Side-chain chemistry of a minibinder against a Frankia acyl carrier protein

The site on this acyl carrier protein from Frankia posed a mixed chemical problem. Hydrophobic side chains lay beside acidic and polar ones on a largely helical surface, so a binder had to accommodate both groups that shed water readily and groups that hold on to it. All structures and outcomes described here were computed, and none was measured in an assay.

Target sequence: MVQERLQQIFREIFSDDDLVISDGMTAADVPGWDSLAHINLIYAVEREFSIQIADERLASFATVGDLREHIEELSGVH

Starting binder, 72 residues: SYEEEVQEYKRNRGLFKFMKQLAEAGKVSEEAAEEVREIGREIERRKEAGVSEMDTYLKTGPKIEDIHRLLN

This is the structural model for those sequences.
């Protein structure tokens, strides 16, 4: 559930309809994942899942899996 | 529109906070870190002058965007 919705966000942010996310994926694995894209991604996640990610957590997600786990924690959706 | 300004404010604020975290973690050049600190001082001066947080980040947005390009 979260994985599929998160993948759709990634596809929209990075303009790649074929992108497949995985927990081990990092910014180095995704062309165009710079600071601006990161912030756009975070706010798209907040909107999709109706959550608020604290400012101090913005630089804390080393992998896609880290972000997914945080979404599950805040939203209660798995 | 007002909603567009709110989104721009949030984007600028988030981008600045993210860059500040990277600078504090030593993940950017010292030149970029100093530019981030200078923007932080400008934001604080506007706050002390009574400028709202929203207007502050809308006005400092171009400088924040310029620095983000240095980071990536």
């Amino acid at each position: 559930m979260v994985q599929e919705r998160l993948q759709q966000i990634f596809r929209e942010i990075f303009s790649d309809d074929d992108l497949v996310i995985s927990d081990g994926m990092t910014a180095a694995d995704v062309p165009g994942w710079d600071s601006l894209a990161h912030i756009n991604l975070i706010y798209a996640v907040e909107r999709e899942f109706s959550i608020q990610i604290a400012d101090e957590r913005l630089a804390s997600f080393a992998t896609v899996g880290d972000l997914r786990e945080h979404i599950e924690e805040l939203s209660g959706v798995h | 529109s007002y909603e567009e300004e709110v989104q721009e404010y949030k984007r600028n604020r988030g981008l600045f906070k993210f860059m500040k975290q990277l600078a504090e973690a030593g993940k950017v050049s010292e030149e970029a870190a100093e530019e981030v600190r200078e923007i932080g001082r400008e934001i604080e001066r506007r706050k002390e002058a009574g400028v709202s947080e929203m207007d502050t980040y809308l006005k400092t947005g171009p400088k924040i965007e310029d620095i983000h390009r240095l980071l990536n």

The starting binder faced the target mainly through helix 1, with additional contacts from helix 3 and the terminal residue. Each round mutated the running best and was judged against it.

Round 1. Changing binder K to R at position 10, L to M at 22 and N to A at 72 left predicted affinity about the same. Position 10 lost its backbone hydrogen bond to target Y43, position 22 stayed peripheral, and the terminal alanine let go of target D34. Neither lost contact appeared essential, and the starting design was kept.

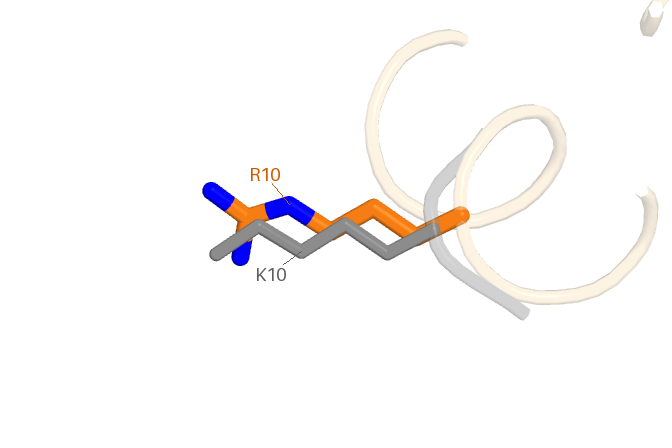
K to R at position 10, with the old side chain gray and the new orange; target residues, blue elsewhere, are too distant to be drawn. Dashes in these pictures mark polar contacts in a single prediction; the text counts only contacts that most of the models share.

Round 2. R to I at position 11, in helix 1, was predicted to improve binding greatly. Arginine had rested on target L36, whereas isoleucine lay against target Y43, probably a good match between a compact hydrocarbon and an aromatic ring. Binder K17 also reached target D55, while binder L15 and N72 drew away from target L36 and D34, respectively. This became the running best.

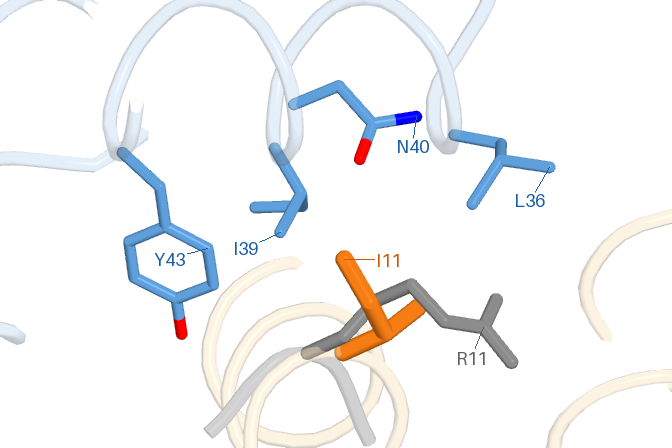
R to I at position 11, with target L36, I39, N40 and Y43.

Round 3. I to L at position 11, G to M at 14 and H to Y at 68 were strongly disfavored by the calculation. Leucine still met target Y43, and methionine pressed against target I39, I42, Y43 and L58, a patch glycine had only grazed. Tyrosine kept target L36 but lost D34 and S35, and the binder K10 backbone hydrogen bond disappeared. Bulk at 14 may have displaced the helix, though no mutation was isolated.

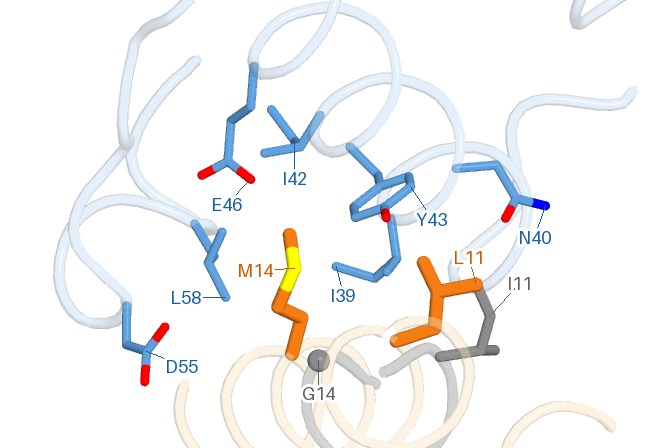
G to M at position 14 and I to L at 11, with target I39, I42, Y43 and L58.

Round 4. With R to G at position 13, predicted affinity decreased sharply. The arginine's salt bridge to target D55 vanished, and renewed contacts with target L36 and D34 did not compensate. The charge pair probably mattered, although glycine could also have destabilized helix 1.

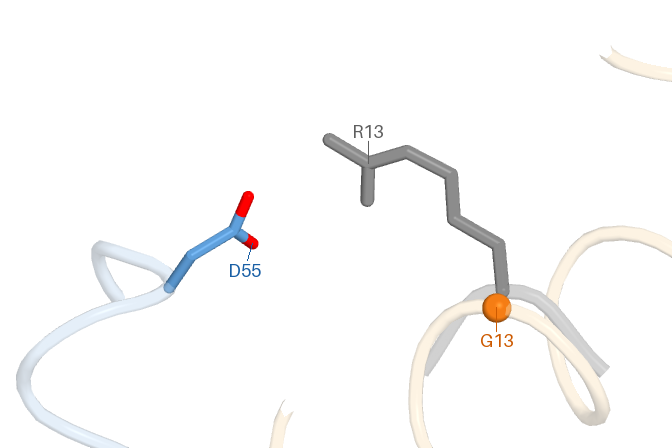
R to G at position 13, beside target D55.

Round 5. The variant with G to N at position 14, H to Y at 68 and N to V at 72 was predicted to bind far worse. It could not be placed reliably, so its contacts were unknown. Crowding at 14 or losing the histidine's fit against target D34, S35 and L36 might have contributed.

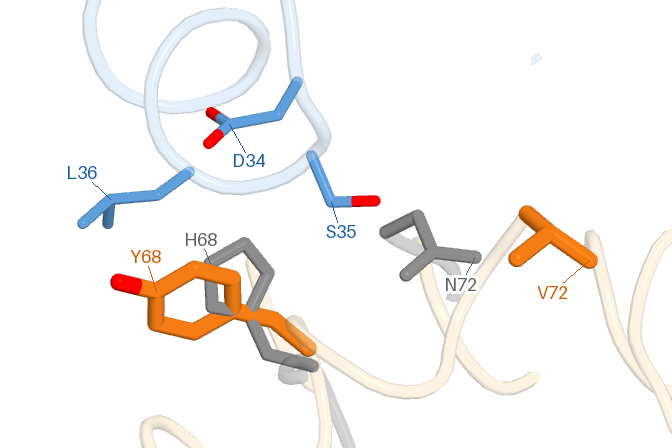
H to Y at position 68 and N to V at 72, with target D34, S35 and L36.

Round 6. I to M at position 11 with R to K at 13 was predicted to impair binding severely. Methionine left target Y43 for L36, I39 and N40. Lysine scarcely reached target D55, and binder K17 lost its contact there too. Positive charge alone seemed insufficient to hold the salt bridge, but either mutation could have caused the decline.

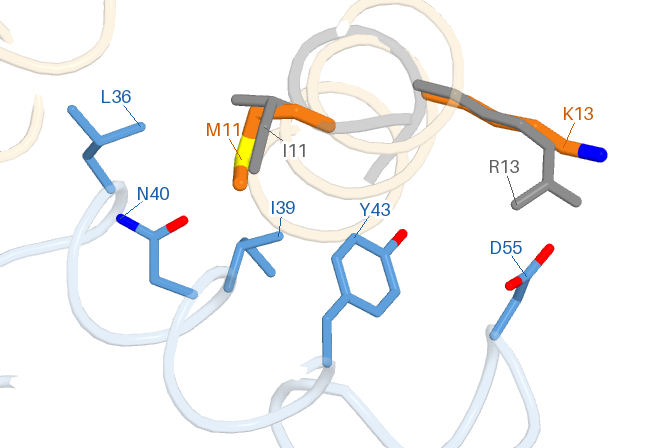
I to M at position 11 and R to K at 13, with target L36, I39, Y43 and D55.

Round 7. R to H at position 13 and Q to E at 21 were predicted to be very harmful together. No dependable complex emerged. Histidine, shorter and mostly neutral, was unlikely to preserve the salt bridge. Binder Q21 had hydrogen-bonded to the backbone of target D55 and A59, and glutamate would have replaced its donor group with negative charge beside target E56.

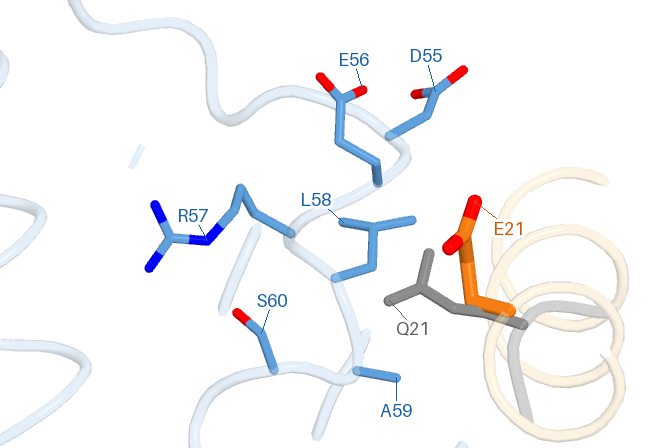
Q to E at position 21, with target D55, E56 and A59.

Round 8. F to Y at position 18 was predicted to be harmless, but offered no gain and was not kept. Both rings nestled among target S35, H38, I39, L58 and A59, suggesting that the ring did the work and the hydroxyl was merely tolerated.

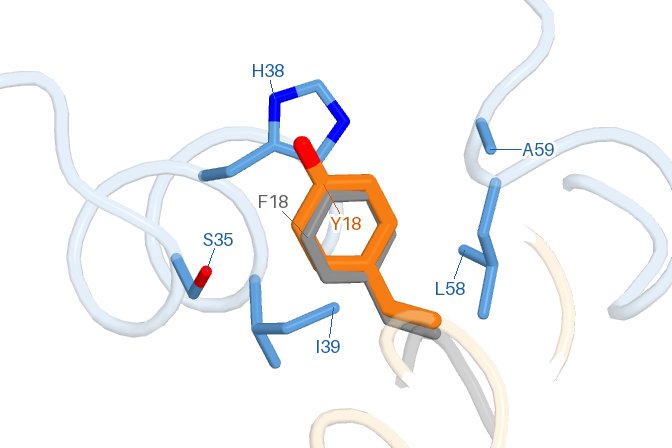
F to Y at position 18, among target S35, H38, I39, L58 and A59.

Round 9. After I to L at position 11 and F to K at 18, predicted affinity decreased steeply. The binding geometry was uncertain. Putting a charge where the ring had covered target I39 and L58 was a plausible cause, though leucine's share remained unknown.

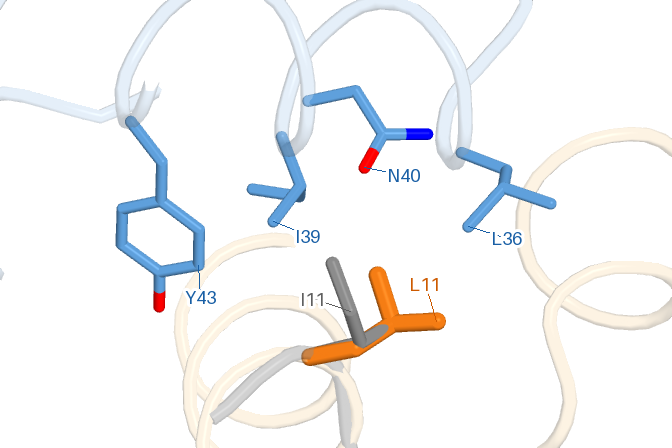
I to L at position 11, overlaid on the earlier pose, with target L36, I39, N40 and Y43.

Round 10. L to H at position 15 made little difference to predicted binding. Histidine kept leucine's contacts with target S35 and I39, reached L36 and hydrogen-bonded to S35. The cost of desolvating a polar ring may have cancelled these gains. Leucine stayed.

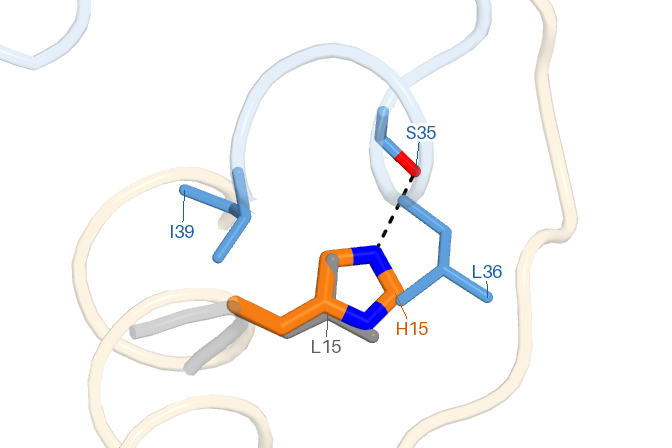
L to H at position 15, with target S35, L36 and I39.

Round 11. I to S at position 11 was heavily disfavored by the calculation. There was no trustworthy structure to inspect, but small, polar serine presumably could not replace isoleucine's hydrophobic surface against target Y43.

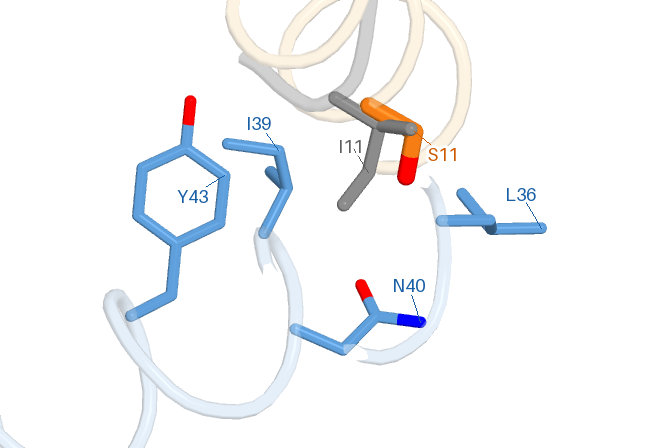
I to S at position 11, near target L36, I39, N40 and Y43.

Round 12. With K to F at position 10, L to F at 15 and F to Y at 18, the design was predicted to bind much worse. Its placement was unresolved. Because tyrosine at 18 had been tolerated alone, suspicion fell on the rings at 10 and 15, or on crowding among the aromatics.

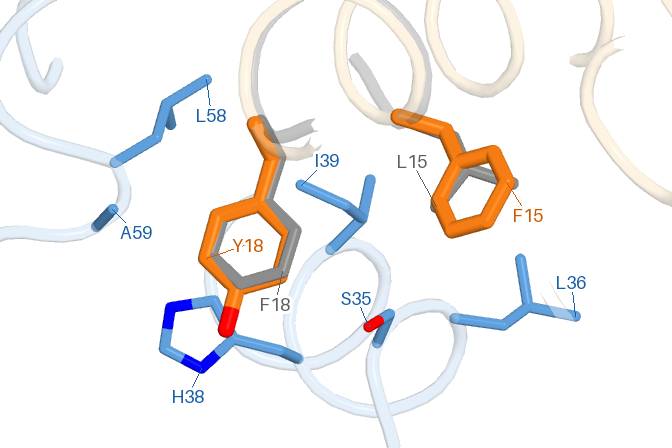
F to Y at position 18 and L to F at 15, with target S35, L36, H38, I39 and L58.

Round 13. F to D at position 18 was predicted to be highly harmful. The model gave no convincing arrangement. Aspartate removed the broad aromatic surface, and its carboxylate would probably have been costly to bury against target I39 and L58.

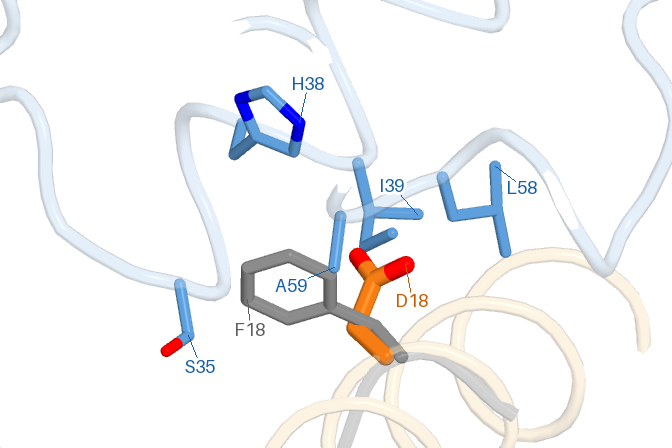
F to D at position 18, overlaid on the earlier pose, with target H38, I39 and L58.

Round 14. K to I at position 17 with H to T at 68 was predicted to improve binding. Lysine had touched only target D55, while isoleucine also reached L58. Threonine gave up target D34, S35 and L36, but binder L15 regained L36. Better hydrophobic coverage by helix 1 was a likely explanation, although neither mutation was tested alone. Both entered the running best.

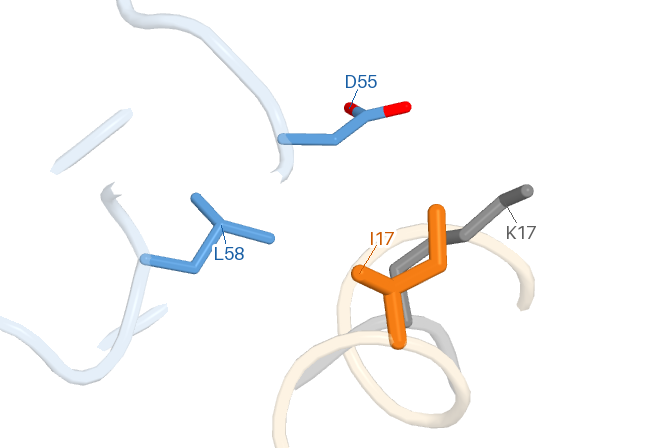
K to I at position 17, with target D55 and L58.

Round 15. R to Y at position 13, F to M at 18 and Q to N at 21 were predicted to impair binding greatly. Without a reliable complex, the cause could not be assigned. The salt bridge to target D55, the aromatic contact and glutamine's reach to the target backbone had all been put at risk.

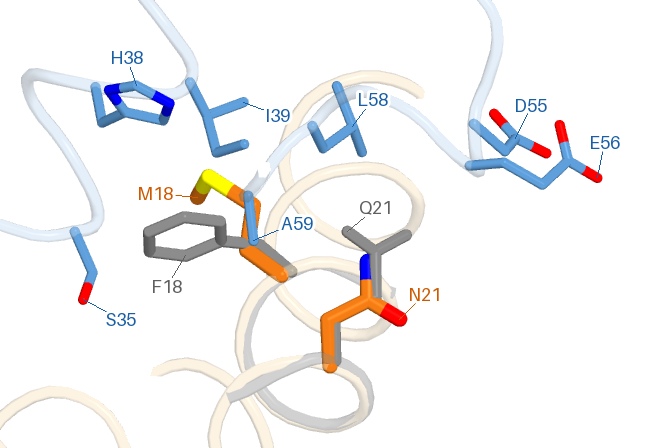
F to M at position 18 and Q to N at 21, overlaid on the earlier pose, with target I39, D55, L58 and A59.

Round 16. G to L at position 14, L to S at 15 and L to Q at 71 decreased predicted affinity. The new leucine met target I42, Y43 and L58, serine retained only target I39, and position 71 remained marginal. As with methionine at 14, the binder K10 backbone hydrogen bond was lost, again suggesting a shifted helix, though the smaller side chain at 15 may also have mattered.

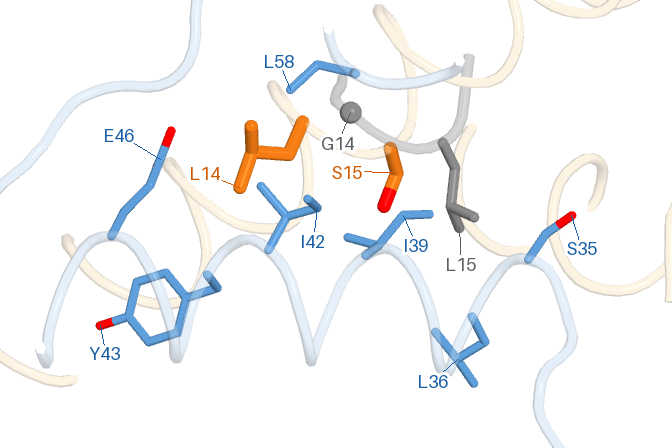
G to L at position 14 and L to S at 15, with target I39, I42, Y43 and L58.

Round 17. The I to V variant at position 17 was predicted to bind worse. Both side chains touched target D55 and L58, so the contacts did not explain the difference. Valine, one carbon smaller, perhaps filled the space less well.

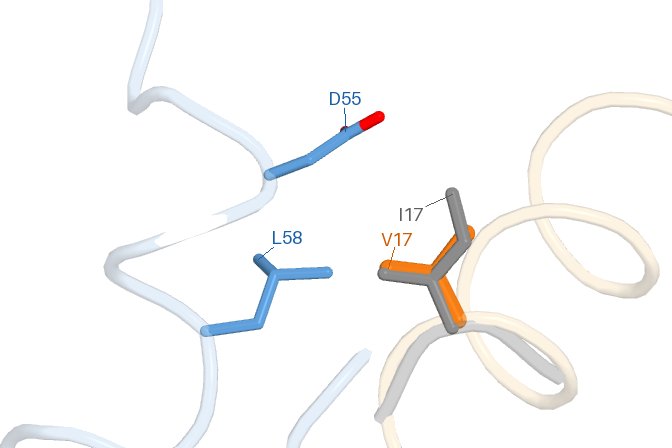
I to V at position 17, beside target D55 and L58.

Round 18. R to K at position 13, G to V at 14 and L to F at 22 were strongly disfavored by the calculation. No credible docking resulted. A weakened pairing with target D55 and bulk at 14 would have fitted earlier rounds, while the effect at 22, near target A59, was unknown.

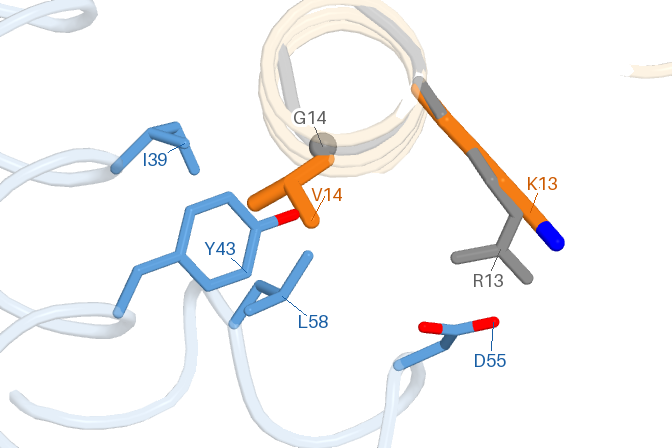
G to V at position 14 and R to K at 13, overlaid on the earlier pose, with target I39, Y43, D55 and L58.

Round 19. With M to F at position 19, T to H at 68 and L to V at 71, predicted affinity increased. Phenylalanine reached target S35, where methionine had made no lasting contact. The restored histidine again covered target D34, S35 and L36, and binder N72 gained a hydrogen bond to S35, which position 71 still only brushed. Fuller enclosure of that serine may have explained the joint gain, and all three mutations were kept.

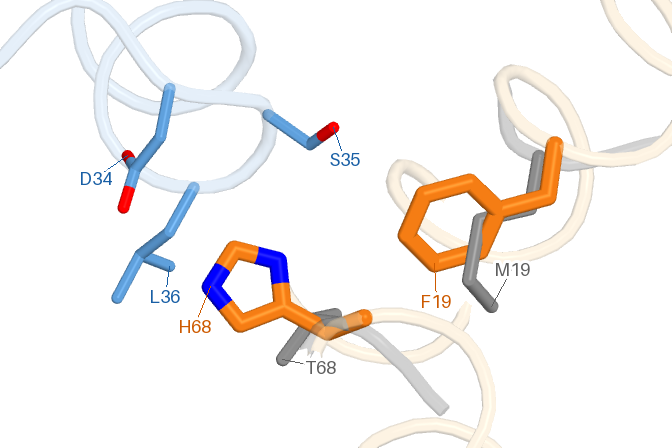
T to H at position 68 and M to F at 19, with target D34, S35 and L36.

The round 19 design was the best overall, with a confidently modelled interface, and was predicted to bind far better than the start. It differed from the start in carrying I11, I17, F19 and V71.

Final sequence: SYEEEVQEYKINRGLFIFFKQLAEAGKVSEEAAEEVREIGREIERRKEAGVSEMDTYLKTGPKIEDIHRLVN

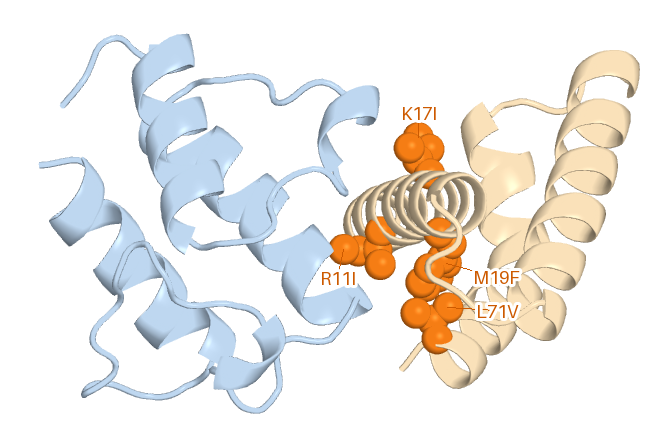
The final complex, with the target pale blue, the binder pale orange and side chains that differ from the start as orange spheres.

The predictions favored a hydrophobic face on helix 1, bordered by specific polar contacts. That meant isoleucine at binder position 11 against target Y43, isoleucine over valine at 17 against target L58, and phenylalanine or tyrosine at 18 against target H38, I39 and L58. Position 15 accepted leucine or histidine. At the acidic edge, they favored binder R13 paired with target D55. Support for binder Q21 on the target backbone, and for binder F19 and H68 around target S35, came only from combined mutations.

The calculation disfavored arginine or serine at binder position 11, loss of arginine at 13 and charge at 18. Every variant that replaced binder G14 also fared worse, always alongside other mutations, so the predictions favored leaving that position small even when a larger side chain touched more of the target.